# Shaping an antibody against a helix-turn-helix protein

The starting design was an antibody Fv set against a largely helical surface of an HTH psq-type domain-containing protein from Bacillaceae. All structures and binding effects here were computed, and only experiments could confirm them.

Target sequence: MNLKYDWEQAERYFIGSGEESGLTLKDTSEQFNIPYQTVRRYAAAHKWHSRRYRAWIKKKHGMEFEDHLKALHDEVMNGG

Starting design: VH: EVTLKESGPALVKPTQTLTLTCTFSGFSLSTRGVGVGWIRQPPGKALEWLANIFWDDDKYYNPSLKNRLTISKDTSKNQVVLTMTNMDPVDTATYYCARLLLGVMYVWGQGTMVTVSS VL: DIQMTQSPSSLSASVGDRVTITCLASEDIDIFLAWYQQKPGKAPKLLIYAASYLGSGVPSRFSGSGSGTDYTLTISSLQPEDFATYYCQQGVYPPLTFGGGTKVEIK

This is the structural model for those sequences.
């Protein structure tokens, strides 16, 4: 196994921080000594932003993302 | 009908503090997930997000302006207030408030034009 | 910060033309992309949310597609009332950011 970078720990650090933390991919790059562009490519391939956002929404609202889309649809159609 | 309306001064001098009020009707800011955001648009230029405040009083600011912005709400008055310090002519813009959920600004106010000049 | 690169910045087209506007995110935003239409002198209006869902009262000639970093707004048959500026916006990662806008003019 070739483990050039500790992606498992970097991923846990970013995704586990929660959306409200304000923690960035640049912070992750610095924390794990991984080149920023490399973190960006890995994060995109592994959906880090989406996964962190979905987890935060579930925590904050108590609902799955798909139920949130239904709520947004209702707000869009009824609110305007 | 959900509506939002921005109010505040049309003219501000450089270095002064701008205070804008968003007054809304037809919805409650206590609904889970719902927020109000502020967005500005300099004449002929693109939209720029400024700040959000949510039902649970969480606040988010554009980091390029974070030391200049304060957002607050008064749910009893159906109002959200934005304060922006140290105004400069480059801050001349139309300022909008909007109702949002999941980062989507689905109802906008009409906007208020703020000119910053000596 | 997630930068949104919108292209073209302006275009001219004839009534009935198919118009395509693209929006590139500097980082993956999944499907958390919205499109807004703004007519001169008016506030923006929500057009598309979650990449592909139509806003209230939006005509079916408008459609959105894309995921990840690449997104497209399509007007299948341009109408005179579609003269406006269009903005994409990501809503997943603060600061919330908009594209630079695409001004659509009728020939």

Numbering runs sequentially along each chain rather than following an antibody scheme. Antibody residues are marked heavy or light, and unmarked residues belong to the target.

Heavy CDR3 lay along the target's His68 to Val76 stretch, with heavy Leu101, Leu102 and Val104 gathered around the target's Leu72. Salt bridges joined heavy Arg99 to Glu75, and heavy Asp56 and Asp58 to Lys60. On the other chain, light Asp28 paired with Lys47 and light Asp30 with Arg54, while light Tyr93 rested on His49. Each candidate was made from, and compared with, the best design so far, called the template.

## The CDR1 loops

The first candidate combined heavy R32Y with light F32Y, and predicted affinity decreased. Heavy Arg32 had only grazed His61, whereas light Phe32 had sat against Tyr53 and Phe65. The variant could not be placed reliably on the target, so neither swap could be singled out.

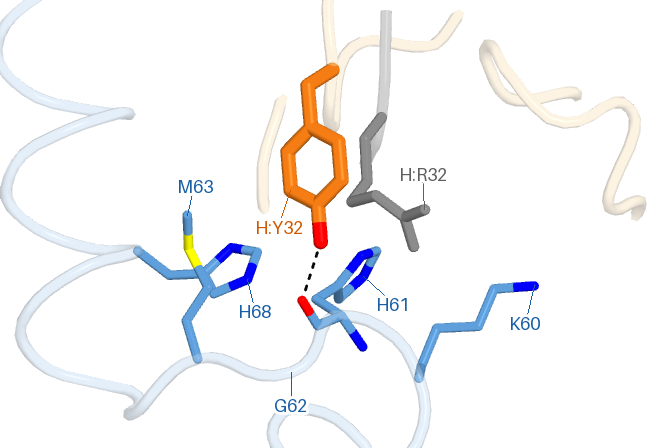
Heavy R32Y near the target's Lys60, His61 and His68, with the old side chain in gray, the new one in orange and target residues in blue. Here and below, any dashes link polar atoms that lie close in one sampled model; only those that persist from model to model count as bonds in the text.

Light I31V left predicted affinity essentially unchanged. Neither isoleucine nor the smaller valine kept a lasting contact with the target, which probably explains why trimming a carbon mattered so little. The template stayed as it was.

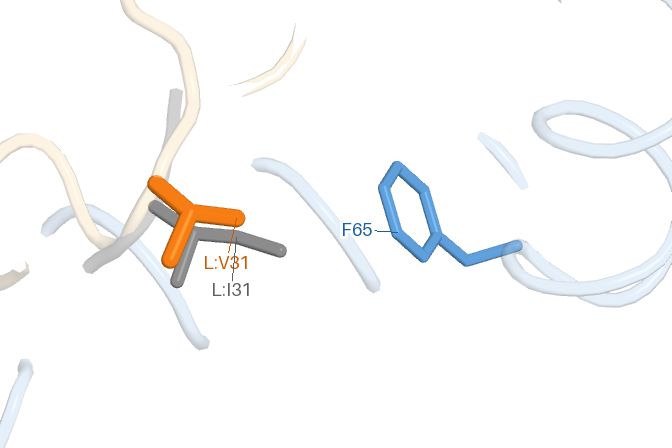
Light I31V, shown with the target's Phe65.

## Heavy CDR3 and the surrounding rim

Pairing heavy L101Y with heavy Y106F had a neutral predicted effect. Heavy Tyr101 gave up leucine's contact with Ala71, kept Leu72 and hydrogen-bonded to His68. Heavy Phe106, lacking a hydroxyl, lost the hydrogen bond to Glu75 and shifted from Glu75 and Val76 onto Leu72. Gains and losses may have cancelled, and the pair was not kept.

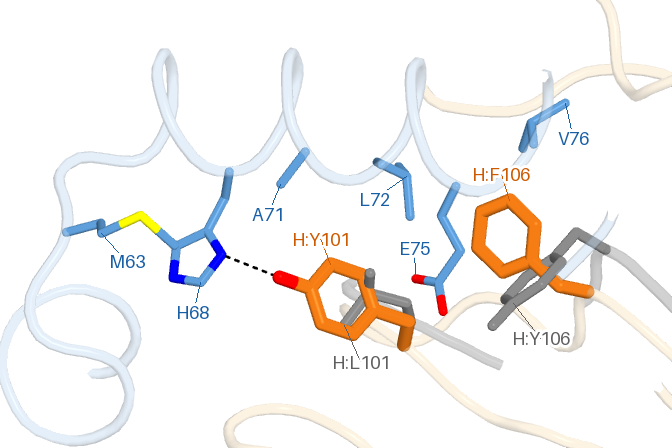
Heavy L101Y and Y106F beside the target's His68, Leu72, Glu75 and Val76.

With heavy D58Y and light S56E, the predicted effect was negative. Heavy Asp58 had formed a salt bridge with Lys60, despite lying near the like-charged Glu20, and light Ser56 had just brushed Val76 and Met77. Removing the bridge was a plausible cost, but no dependable structure emerged to check that.

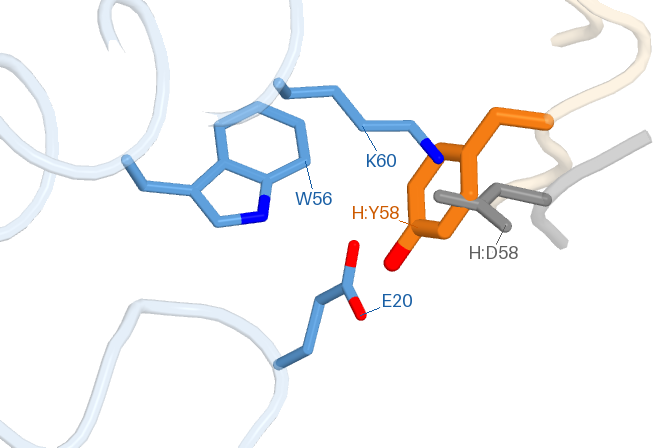
Heavy D58Y with the target's Glu20, Trp56 and Lys60.

Heavy L102F, tried alone, decreased predicted affinity. The leucine had nestled against His68 and Leu72. Phenylalanine is also hydrophobic, though larger and flatter, and with it the modelled binding arrangement became uncertain, leaving no new contacts to explain the decline.

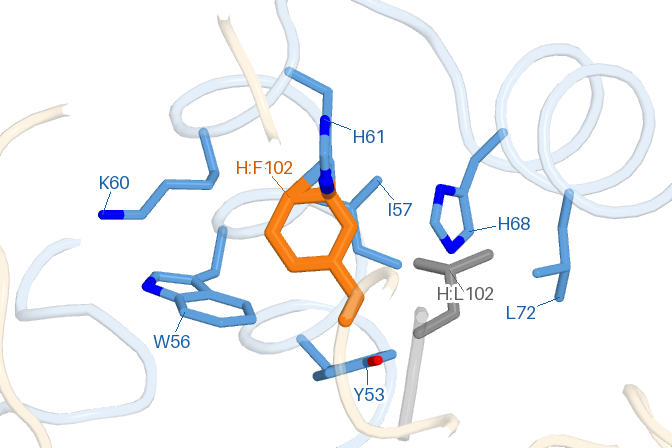
Heavy L102F among the target's Trp56, Ile57, His61, His68 and Leu72.

Predicted affinity held steady with heavy L101F and light E27L. Heavy Phe101 retained Ala71 and Leu72 and also reached Glu75. Light Leu27 still leaned on His49 but could not make glutamate's hydrogen bond to it. Extra packing may have offset the lost polar contact, and neither swap was adopted.

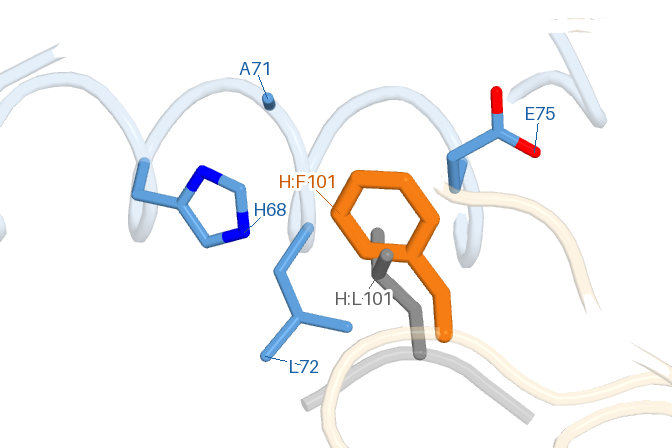
Heavy L101F next to the target's Ala71, Leu72 and Glu75.

Heavy W55E together with light S56L made no appreciable difference to predicted affinity. Heavy Trp55 had lain against His61, while its glutamate replacement found no stable partner. Light Leu56 turned serine's glancing touch into hydrophobic packing on Met77. The starting design remained the template.

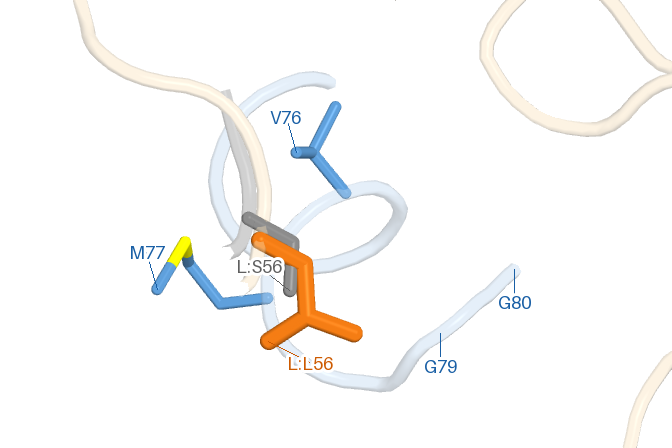
Light S56L near the target's Val76, Met77 and Gly80.

## The CDR3 loops along the His49 to Trp56 helix

Heavy L101Y returned alongside heavy G103Y, and predicted affinity increased. Heavy Gly103, with no side chain, had hardly reached Tyr53. Tyrosine there packed against Tyr53 and Trp56 and hydrogen-bonded to Glu19, putting both its ring and its polar character to use. Heavy Phe54 and heavy Tyr60 also gained contacts with Trp56, and heavy Tyr101 added Glu75 to leucine's partners, Ala71 and Leu72.

Filling the space beside the target's aromatic residues was a likely benefit, although neither swap was tested alone. Both entered the template.

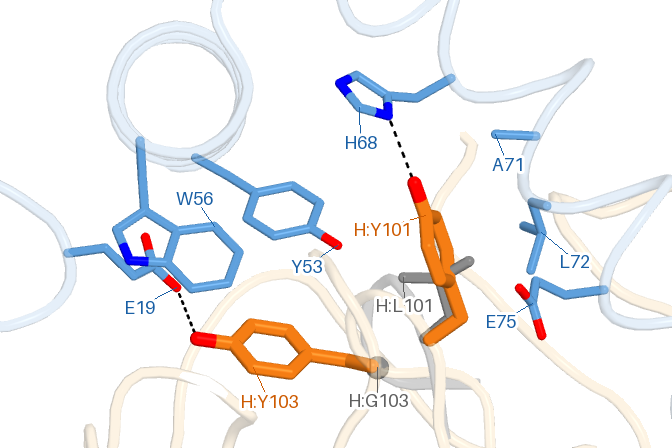
Heavy L101Y and G103Y with the target's Glu19, Tyr53, Trp56, Leu72 and Glu75.

Light Y93S produced a large increase in predicted affinity. The tyrosine had rested on His49, whereas serine hydrogen-bonded to Arg52. Elsewhere, light Glu27 picked up packing on Leu25 and Arg40, and heavy Tyr106 reached Gly79. A small polar residue may have let the antibody settle more closely than a bulky ring allowed. This swap was carried forward.

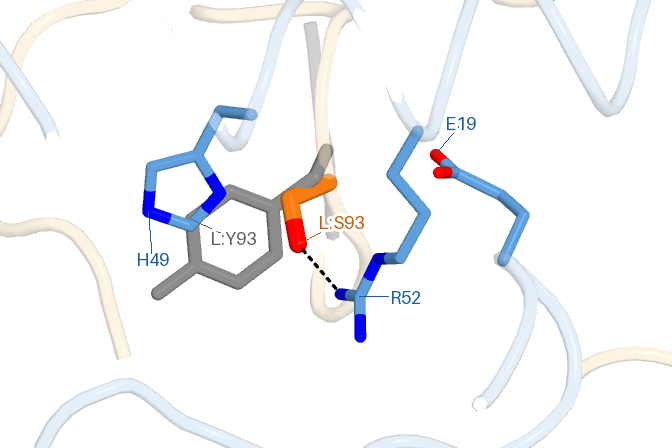
Light Y93S beside the target's Glu19, His49 and Arg52.

## In and around the CDR2 and CDR3 loops

The predicted effect of heavy Y60R with light Y49W was neutral. Heavy Arg60 traded tyrosine's packing and hydrogen bond with Trp56 for a salt bridge to Glu19, staying against Glu20. In the framework, light Trp49 still covered Leu72 and His73 and gained Leu69, but lost Val76 and the hydrogen bond to His73. These looked like even exchanges, and the template was retained.

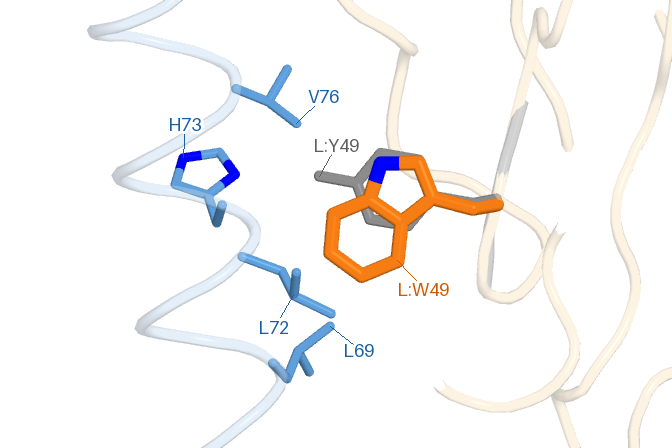
Light Y49W with the target's Leu69, Leu72, His73 and Val76.

Combining heavy Y106F with light S93Y sharply decreased predicted affinity. Heavy Phe106 again lost the hydrogen bond to Glu75. Light Tyr93 replaced serine's bond to Arg52 with bonds to the backbone of Gly22 and Leu23, and pressed against Gly22, His49 and Arg52. Meanwhile, heavy Tyr101 lost Ala71 and Glu75.

Because this undid the earlier serine swap, the restored ring was the likelier culprit, though the heavy-chain swap may have contributed. A residue can look well connected while the interface as a whole suffers.

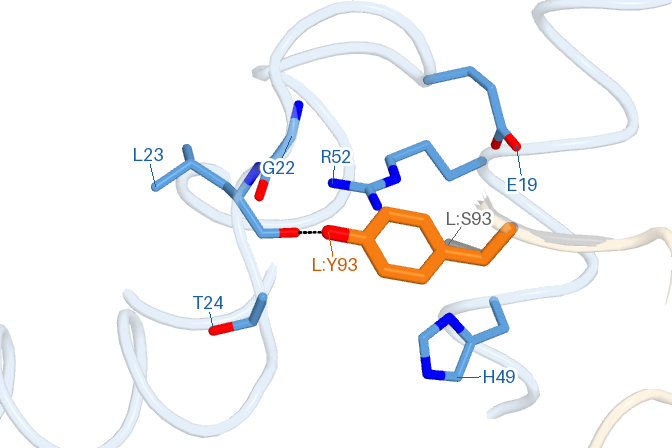
Light S93Y near the target's Gly22, Leu23, His49 and Arg52.

For heavy D58R, the predicted effect was negative. Aspartate's salt bridge to Lys60 disappeared, arginine only skimmed Glu20 and Lys60, and heavy Phe54 came away from Trp56. Together with the earlier tyrosine candidate, this suggested that pairing with Lys60 mattered more than relieving repulsion from Glu20.

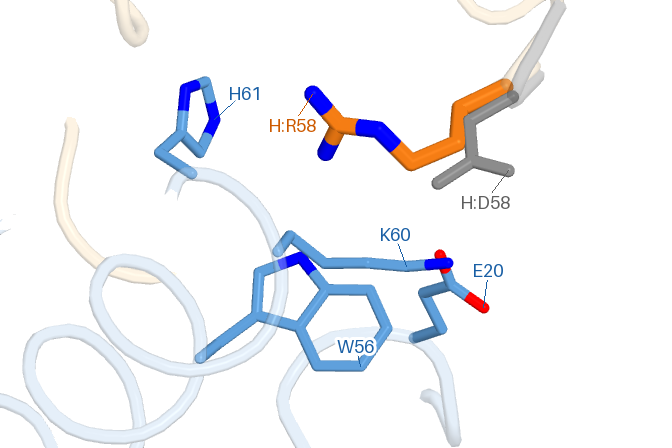
Heavy D58R alongside the target's Glu20, Trp56 and Lys60.

Predicted affinity stayed about level with light S56F. In this template serine already touched Met77, and phenylalanine extended that contact to Gly80. Extra bulk at the very end of the target chain seemed to offer little, so serine stayed.

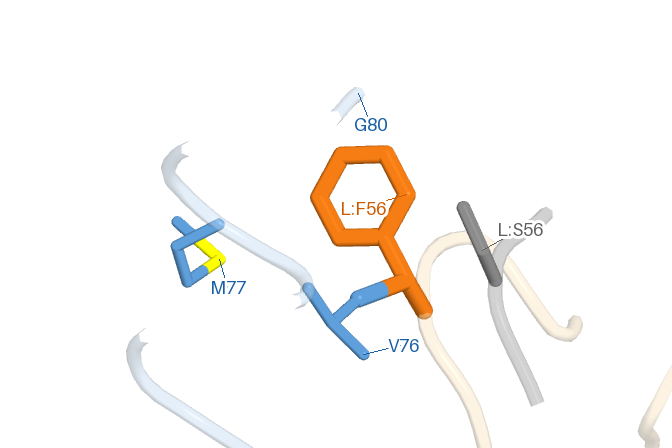
Light S56F by the target's Val76, Met77 and Gly80.

## The surfaces around His61 and His49

Heavy R32D and heavy L102F together had a positive predicted effect. Heavy Asp32 packed against His61, which arginine had scarcely reached, and the swap removed a positive charge near Lys60. Heavy Leu102 had by now moved onto Ile57 and His61, and phenylalanine kept those partners while adding Trp56 and His68. Both swaps joined the template.

Heavy L102F alone had lowered predicted affinity in the starting design. The ring may have needed the altered loop surroundings, the accompanying aspartate or both, and this pair could not show which swap supplied the gain.

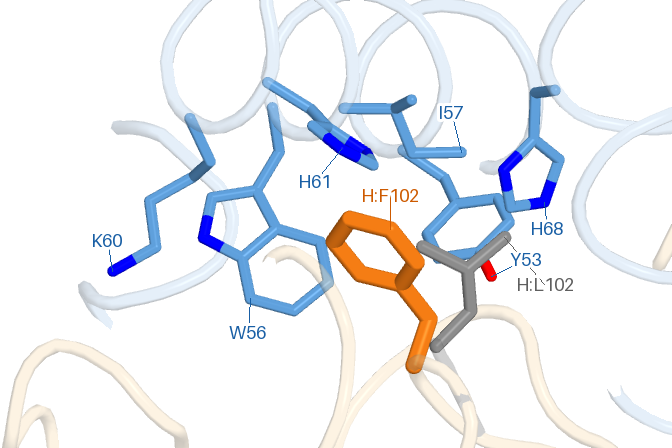
Heavy L102F with the target's Trp56, Ile57, His61 and His68.

Light F32V plus light S93N brought a large decrease in predicted affinity. Light Phe32 had spanned Ser50, Tyr53 and Phe65, but valine reached only Tyr53. Light Ser93, hydrogen-bonded to His49 in this template, gave way to an asparagine that touched His49 and bonded to Arg52 and, through backbone, Glu19. Heavy Tyr103 lost its own bond to Glu19. Reduced aromatic packing, added bulk in light CDR3 or both could have been responsible.

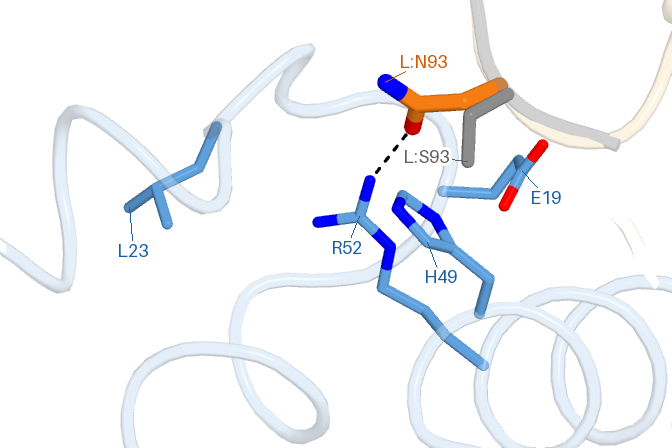
Light S93N among the target's Glu19, His49 and Arg52.

With heavy D32Y and heavy Y101D, the predicted effect was strongly negative. Heavy Tyr32 kept His61 and added Lys60. Heavy Tyr101, however, had stretched across His61, His68, Ala71, Leu72 and Glu75, and aspartate held only His68. The salt bridge from heavy Arg99 to Glu75 also vanished. A short acid probably suited this partly hydrophobic patch beside Glu75 poorly, although its effect was not isolated. Both swaps were discarded.

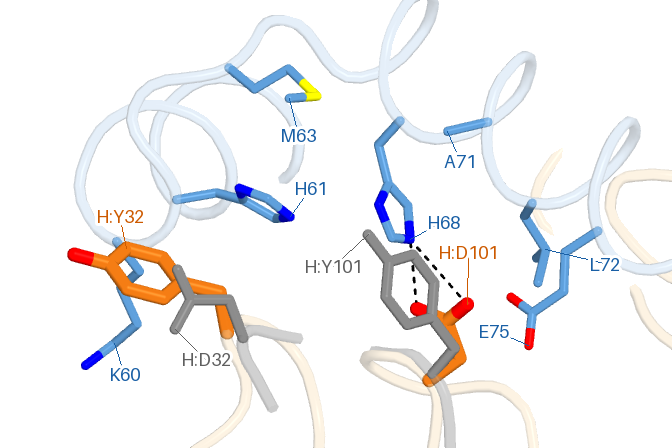
Heavy Y101D and D32Y near the target's Lys60, His61, His68, Leu72 and Glu75.

## What the target wants from a binder

The best design carried heavy R32D, L101Y, L102F and G103Y with light Y93S. Its predicted affinity was far above the starting design's, and its interface was modelled with confidence.

Final design: VH: EVTLKESGPALVKPTQTLTLTCTFSGFSLSTDGVGVGWIRQPPGKALEWLANIFWDDDKYYNPSLKNRLTISKDTSKNQVVLTMTNMDPVDTATYYCARLYFYVMYVWGQGTMVTVSS VL: DIQMTQSPSSLSASVGDRVTITCLASEDIDIFLAWYQQKPGKAPKLLIYAASYLGSGVPSRFSGSGSGTDYTLTISSLQPEDFATYYCQQGVSPPLTFGGGTKVEIK

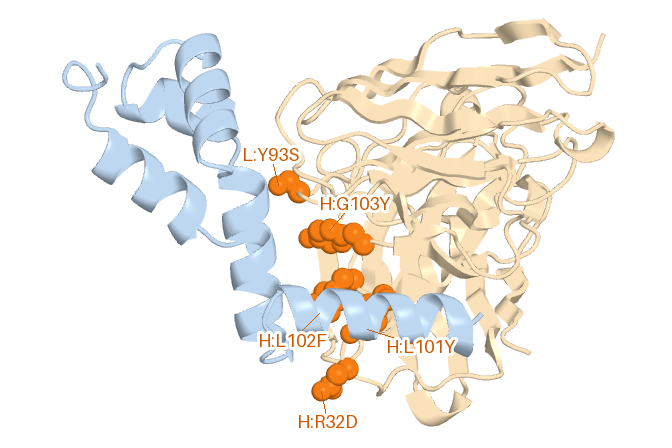
The whole final complex, with the target in pale blue, the antibody in pale orange and side chains that differ from the start as orange spheres.

The predictions favored an aromatic heavy CDR3: heavy Tyr101 across His61 and the helix bearing Leu72, heavy Tyr103 against Tyr53, Trp56 and Glu19, and heavy Phe102 beside Trp56 and Ile57. That phenylalanine was favored only in the remodelled interface, together with heavy Asp32. The clearest single-swap lesson was a small, polar serine at light position 93, near His49 and Arg52.

Around this core, the predictions favored keeping an acid at heavy position 58 for Lys60. The best design also preserved light Phe32 on Tyr53 and Phe65, and heavy Arg99 and Tyr106 as partners for Glu75, though their individual contributions were not separated. Larger hydrophobic residues at light positions 49 and 56 brought no evident predicted gain.

The predictions argued against tyrosine at light position 93 and arginine at heavy position 58. On the weaker evidence of paired swaps, they also disfavored shrinking light Phe32 or placing a short acid at heavy position 101.